Student: Which surface of the target, the ribosome maturation factor RimM from Eubacteriales, does this nanobody cover?

Target: MQKQFLEAGKIVNTHGVTGDIKVQSWCDSPEVLTDFDTLYLSPSEPVQVKKAYVHKGCVIMHLDGVDTCEAAEALRNRILYLNREDIDLPEDLVFIQDMIGLTVYDERTESVIGTLKEVLTTNPAHDMYVIRREGASDALIPACDPFLVSVDLEAGRLTVRTIEGLIE

Starting nanobody: QVQLQESGGGLVQAGGSLRLSCAASGRTSWINAIAWFRQTPGKEREFVAAINWDDGGTLYADSVKGRLTISRGNAKNTVSLQMNVLKPDDTAVYYCAARLRGYTGGFGYWGQGTQVTVSS

Predicted complex (target, then binder):
């Protein structure tokens, strides 16, 4: 079952003297956080984002009502969340965060071959799935037909179909 | 969410050129890559070309290499597909599609498509 709120970052420092905060993103891309008018400190604690921009891989934010360095400091180490309702997830897509750690089953070998360690998104046509394997180097599987078969988040399983030589 | 709008389709004779444009709006900071696909009736969508939003890296289908060029457009949040030496086989509805940061499983948002017709 997917949680209603997605952990998006951690407040790691203050920034400046007017209440800005520095947020270390736990998302793949900190730019995601700059497009939300509302984030959450807890499921029932919304905060309005007055400004946000990326600086050196982190996000600098000003939250409504957090107007002093002291107020910003009180938020240090708090986790910021995204409400999944604020994200329109197309039916065929899966959050990468939800996939990390899934057990990878290969239809060809009829066996579990490892766990999903990472999703590489630099290829513009398809992702590459990095599979951590016991006793072997990581395997790379293209996230496209015919290699990607299914994702079952409730069962914690990613099913792939390899070809001879891809993982041996 | 992200909205995509194609333009630039039309009728052209074989050997001619067209330039397609894809304009993105909405949460465009979410875009990781833009690609073009094409589809003829009764067939599955076929990948044409893609461009990575961050580093500008490109990838082309073998059937179009050397004839089509994908690039970032002059206008903000646009991508262009320059189509040269067009063949009747290039006749199709052309769609742009976006891959999103933080997601996997394919392209999440698609345009409505623009018709390209290449006559002999």
């Amino acid at each position: 079952m997917q949680k209603q709120f997605l952990e998006a970052g951690k407040i790691v420092n203050t920034h400046g003297v007017t209440g800005d905060i520095k947020v270390q993103s736990w998302c793949d891309s900190p730019e995601v956080l700059t497009d939300f008018d509302t984030l959450y400190l807890s499921p029932s604690e919304p905060v309005q984002v007055k400004k946000a921009y990326v600086h050196k891989g982190c996000v600098i934010m000003h939250l409504d009502g957090v107007d002093t360095c002291e107020a910003a400091e009180a938020l240090r180490n708090r986790i910021l969340y995204l409400n999944r309702e604020d994200i329109d997830l197309p039916e065929d897509l899966v959050f990468i965060q939800d996939m990390i750690g899934l057990t990878v089953y290969d239809e060809r070998t009829e066996s579990v071959i490892g766990t999903l360690k990472e999703v590489l998104t630099t290829n513009p046509a398809h992702d590459m799935y990095v599979i951590r394997r016991e006793g072997a180097s990581d395997a790379l599987i293209p996230a496209c037909d015919p290699f990607l078969v299914s994702v079952d988040l409730e069962a914690g399983r990613l099913t792939v179909r390899t070809i001879e030589g891809l993982i041996e | 969410q992200v909205q995509l709008q194609e333009s630039g389709g039309g009728l052209v004779q074989a050997g001619g050129s067209l330039r397609l444009s894809c304009a993105a709006s909405g949460r465009t900071s979410w875009i990781n890559a833009i690609a073009w696909f094409r589809q003829t009736p009764g067939k599955e969508r076929e990948f044409v070309a893609a461009i990575n939003w961050d580093d500008g890296g490109t990838l082309y289908a073998d059937s179009v290499k050397g004839r089509l060029t994908i690039s970032r457009g002059n206008a903000k949040n646009t991508v262009s597909l320059q189509m040269n030496v067009l063949k009747p086989d290039d006749t199709a509805v052309y769609y742009c599609a976006a891959r999103l940061r933080g997601y996997t499983g394919g392209f999440g948002y698609w345009g409505q498509g623009t018709q390209v017709t290449v006559s002999s």

Tutor: CDR1 lies against the target's V32, D35 and F36, CDR3 runs along its D88 to I96 stretch, and all three CDRs meet its loop from T121 to D127. Numbering is sequential along each chain, without an antibody scheme. All structures and binding outcomes here are computed rather than measured.

Student: The starting nanobody is the current lead, then. What does S29N do in CDR1?

Tutor: It is predicted to be tolerated. Asparagine keeps serine's hydrogen bond to the target's D35 and also touches E31, but the extra contact brings no clear benefit, so serine stays.

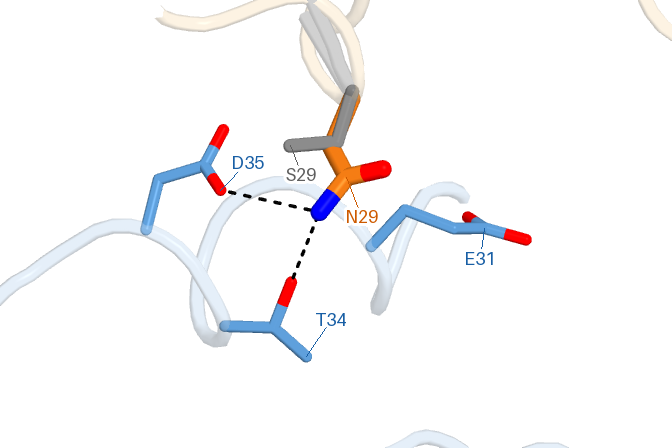
S29N is shown with the old side chain gray, the new one orange, and target residues E31, T34 and D35 blue. In every panel, a dashed line is a polar contact in that particular model; the text counts only contacts that most of the models share.

Student: What about A50V, G102N and F107S together?

Tutor: That candidate ranks far lower and is dropped. In the current lead, A50 and F107 rest on the target's P124 and A125, while G102 makes a backbone hydrogen bond with its I96. The mutated nanobody cannot be placed reliably, and no single mutation can be blamed.

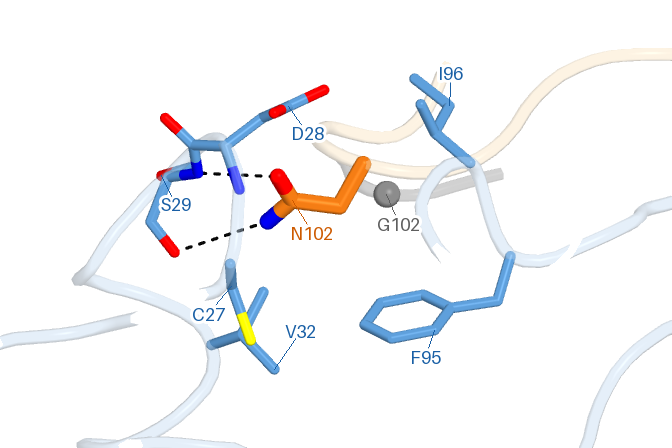
G102N is shown with target residues C27, D28, V32, F95 and I96.

Student: How does the aromatic swap W30Y fare?

Tutor: It ranks about level, so tryptophan stays. W30 lies against the target's V32, D35 and F36, whereas tyrosine touches E31 and hydrogen-bonds to D35. The binder's S29 loses its bond to that aspartate as R27 gains a salt bridge to it, so the changes may offset each other.

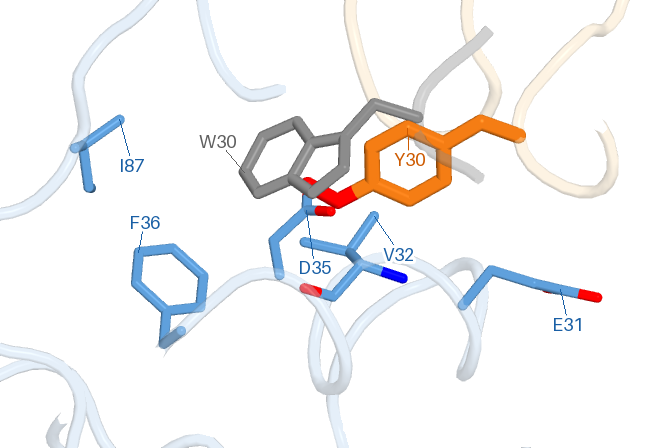
W30Y appears with target residues E31, V32, D35 and F36.

Student: And N32E with G102P and G105N?

Tutor: Together they are predicted to be very damaging, and none is kept. Glutamate loses N32's hydrogen bond to the target's T121 backbone. Proline, which lacks a backbone NH, touches the target's F95 but gives up the bond with I96. N105 gains bonds to the target's V94, yet the nanobody shifts, and its N52 and R99 lose bonds to the target loop. Any of the three mutations could contribute.

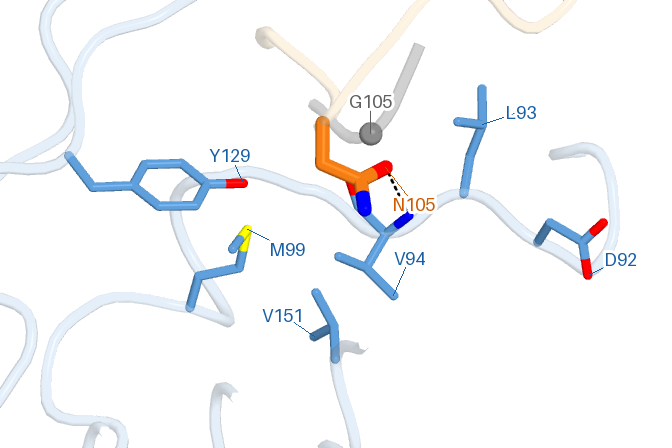
G105N is drawn with target residues D92, L93, V94 and Y129.

Student: What happens with R101H in CDR3?

Tutor: The modelled interaction gets stronger, and this becomes the current lead. Arginine only rests against the target's S29. Histidine keeps that contact and hydrogen-bonds to D28, suggesting that the compact ring suits this polar spot. The binder's Y103 also gains a bond to the target's D88 backbone.

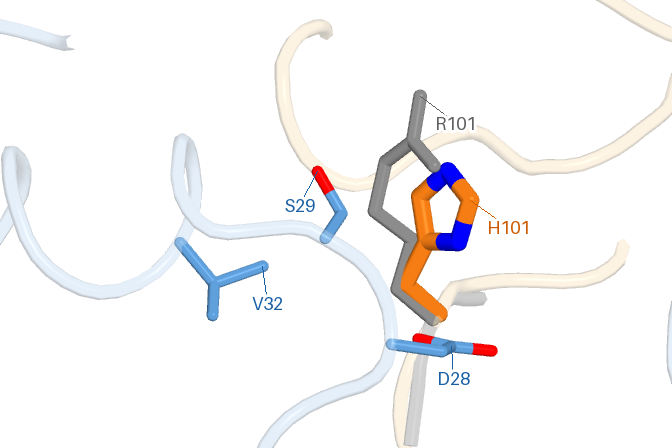
R101H is shown with target residues D28, S29 and V32.

Student: With H101 in place, what do G102F, Y103R and F107I do?

Tutor: They are expected to hurt and are set aside. F102 reaches the target's C27, V32, I87 and F95, and R103 keeps tyrosine's partners, but I107 loses phenylalanine's contact with A125. That loss, or a charge beside the target's nonpolar L89, L93 and F95, might outweigh the new packing.

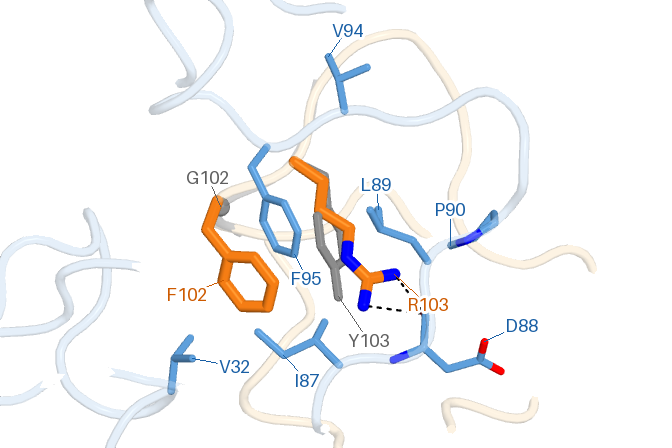
Y103R and G102F appear with target residues V32, I87, D88, L89 and F95.

Student: What about R99F alone?

Tutor: It ranks far lower, so arginine stays. R99 forms a salt bridge with the target's D127, hydrogen-bonds to the N123 backbone and leans on H126. A phenylalanine side chain can make neither polar interaction, which may be why no dependable arrangement of the complex emerges.

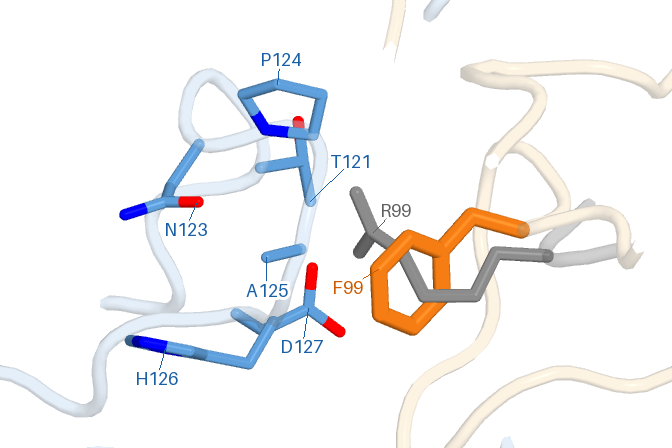
R99F is drawn with target residues N123, P124, H126 and D127.

Student: How does T104L compare with the current lead?

Tutor: The modelled interaction gets much weaker, and leucine is rejected. Threonine pairs with the target's V94 backbone and hydrogen-bonds to D127 and Y129. Leucine touches V94, M99 and V151 but loses all those bonds. Despite its nonpolar neighbors, this site seems to need a small side chain with a hydroxyl.

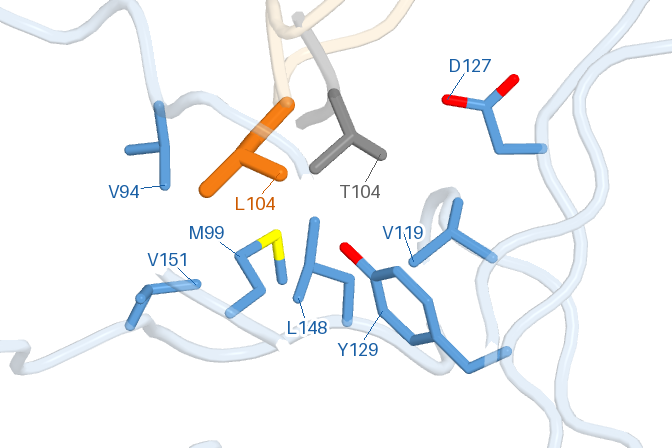
T104L is shown with target residues V94, M99, D127, Y129 and V151.

Student: And N52Y in CDR2?

Tutor: It is expected to hurt badly and is not kept. Asparagine bonds to the target's T122 backbone, and tyrosine reaches T121 and N123 as well. However, the binder's N32, A33 and R99 each lose a contact with that loop, so the bulky ring may gain its hold by displacing its neighbors.

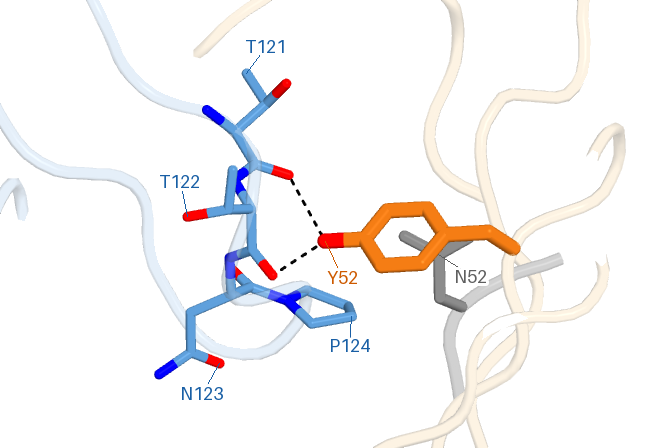
N52Y appears with target residues T121, T122, N123 and P124.

Student: What comes of combining T58D, R99K and Y103F?

Tutor: The combination is predicted to be advantageous, and all three enter the current lead. Lysine keeps the salt bridge to the target's D127 and the bond to N123, adding one to the T121 backbone. Phenylalanine gives up tyrosine's bond to the target's D88 and settles among L6, I87, L89, V94 and F95. Position 58 goes from grazing the target's P124 to having no stable partner. The credit cannot be assigned to any one mutation.

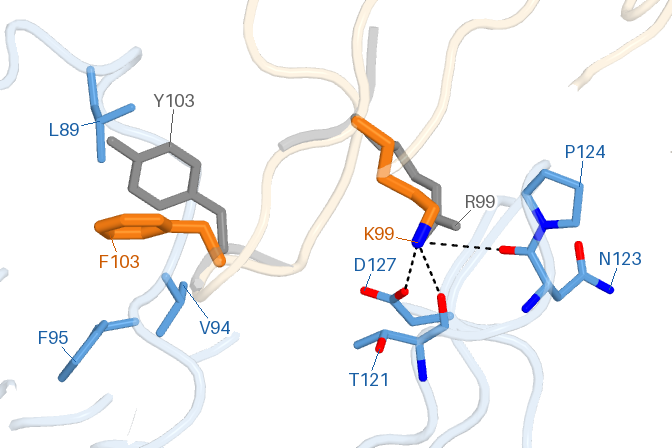
Y103F and R99K are drawn with target residues L89, F95, T121, N123 and D127.

Student: What does A33N do on that background?

Tutor: It ranks lower, so alanine stays. Both side chains touch the target's P124, but with asparagine the binder's N32 and N52 lose their bonds to the backbone of that loop. A small residue here probably lets the loop sit close.

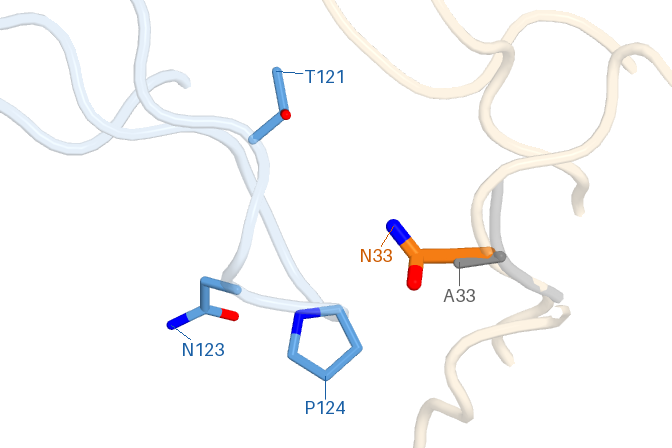
A33N is shown with target residues T121, N123 and P124.

Student: What about W30N?

Tutor: It is predicted to be tolerated, though it is not adopted. Tryptophan's packing against the target's V32, F36 and I87 gives way to contacts with E31 and D35 and a bond to the V32 backbone. The binder's R27 gains contacts, while H101 and G102 lose their bonds to the target's D28. A large ring seems optional here.

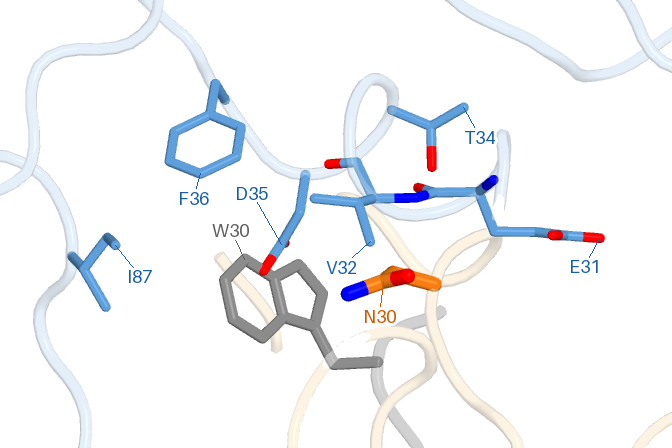
W30N appears with target residues E31, V32, D35, F36 and I87.

Student: How do N52M, H101Y and T104I fare together?

Tutor: The modelled interaction becomes far weaker, and the current lead stands. M52 and Y101 still touch the target but lose the hydrogen bonds to its T122 and D28, respectively. I104 hardly reaches it, losing the bonds to V94, D127 and Y129. This echoes T104L, although the three effects cannot be separated.

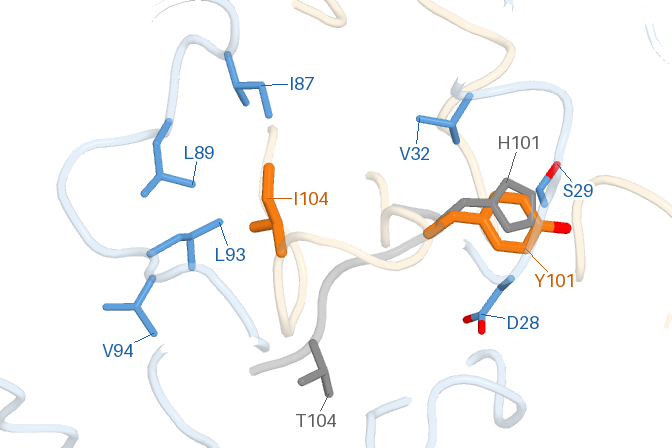
T104I and H101Y are shown with target residues D28, S29, L93 and V94, with the old binder laid onto the new pose.

Student: What if F103A removes that ring?

Tutor: The candidate ranks about the same, and phenylalanine stays. Alanine touches only the target's L93 in place of a broad nonpolar patch. New contacts from the binder's S29, L100 and Y109 might compensate, but the contacts do not really explain why so little changes.

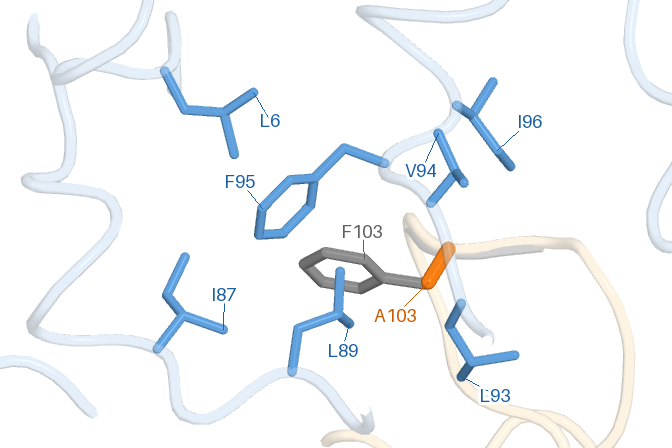
F103A is drawn with target residues L6, I87, L89, L93 and F95.

Student: And T104S?

Tutor: Serine is predicted to be tolerated, without displacing threonine. It loses contact with the target's M99 but preserves the bonds to V94, D127 and Y129. Set beside the leucine and isoleucine candidates, this suggests that threonine's hydroxyl matters more than its methyl group.

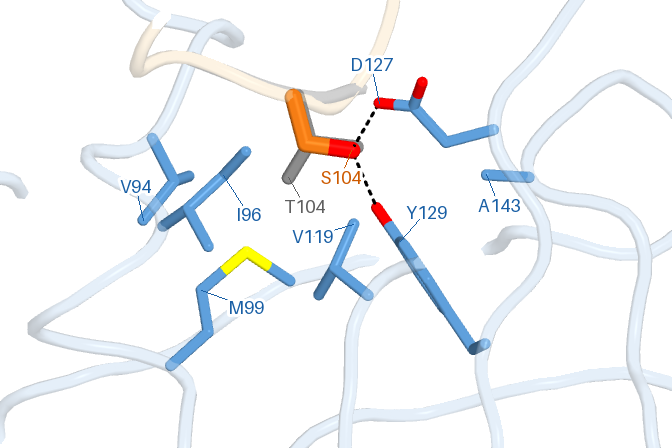
T104S appears with target residues V94, I96, M99, D127 and Y129.

Student: What does G102I do by itself?

Tutor: It is expected to help and joins the current lead. Isoleucine retains glycine's backbone bonds to the target's D28 and I96 while reaching C27, V32, I87 and F95, apparently filling a vacant hydrophobic pocket. Phenylalanine reaches the same residues in a lower-ranking candidate, but like asparagine and proline it comes with other mutations, so its own effect is unknown.

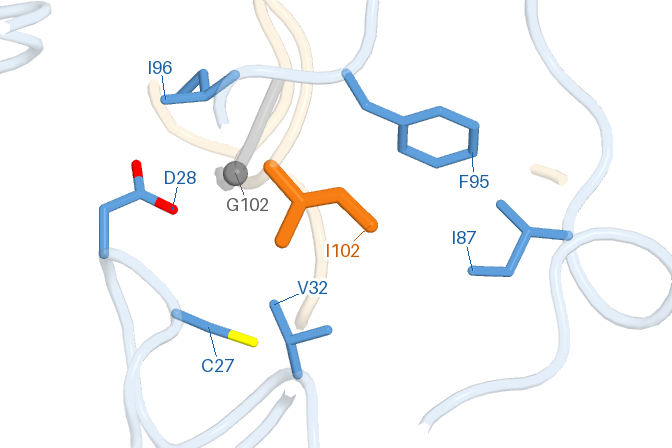
G102I is shown with target residues C27, D28, V32, I87, F95 and I96.

Student: What about R27H in CDR1?

Tutor: The modelled interaction is essentially unchanged, so arginine stays. R27 rests on the target's D35, whereas histidine only brushes it, which suggests that this contact contributes little.

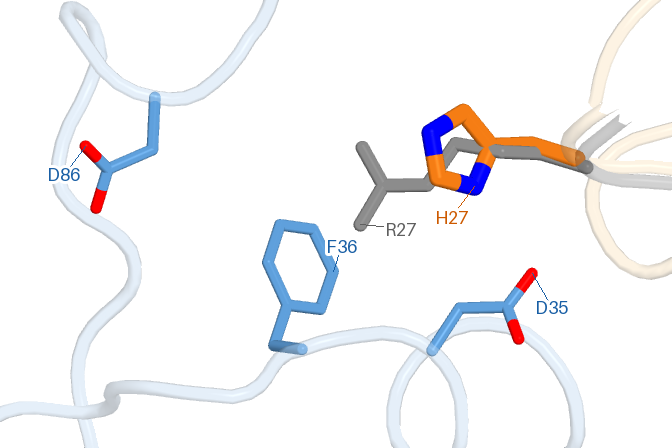
R27H is drawn with target residues D35, F36 and D86.

Student: Which design ranks highest overall?

Tutor: The one carrying T58D, R99K, R101H, G102I and Y103F. It ranks far higher than the starting nanobody, and its interface is predicted with confidence.

Final nanobody: QVQLQESGGGLVQAGGSLRLSCAASGRTSWINAIAWFRQTPGKEREFVAAINWDDGGDLYADSVKGRLTISRGNAKNTVSLQMNVLKPDDTAVYYCAAKLHIFTGGFGYWGQGTQVTVSS

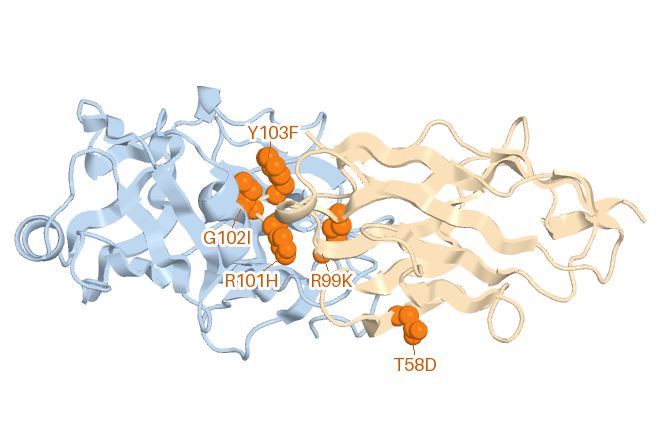
The whole final complex is shown with the target pale blue, the binder pale orange, and side chains that differ from the start as orange spheres.

Student: So what does this target want from a binder?

Tutor: The predictions favor an interface carried by CDR3. Position 99 suits a positive side chain facing the target's D127, and 104 a small hydroxyl-bearing one that bonds to D127 and Y129. Histidine at 101 pairs with the target's D28, while isoleucine at 102 adds hydrophobic packing. Backbone bonds to the target's V94 and I96 persist in every current lead. Around the target's T121 to P124, the favored arrangement is a small A33 with hydrogen-bonding asparagines at 32 and 52. Binder positions 27, 29, 30 and 103 appear more forgiving.

The predictions argue against hydrophobic replacements at 99 or 104 and against extra bulk at 33 or 52. They favor adding contacts where the polar anchors on the target's T121 to D127 loop stay intact.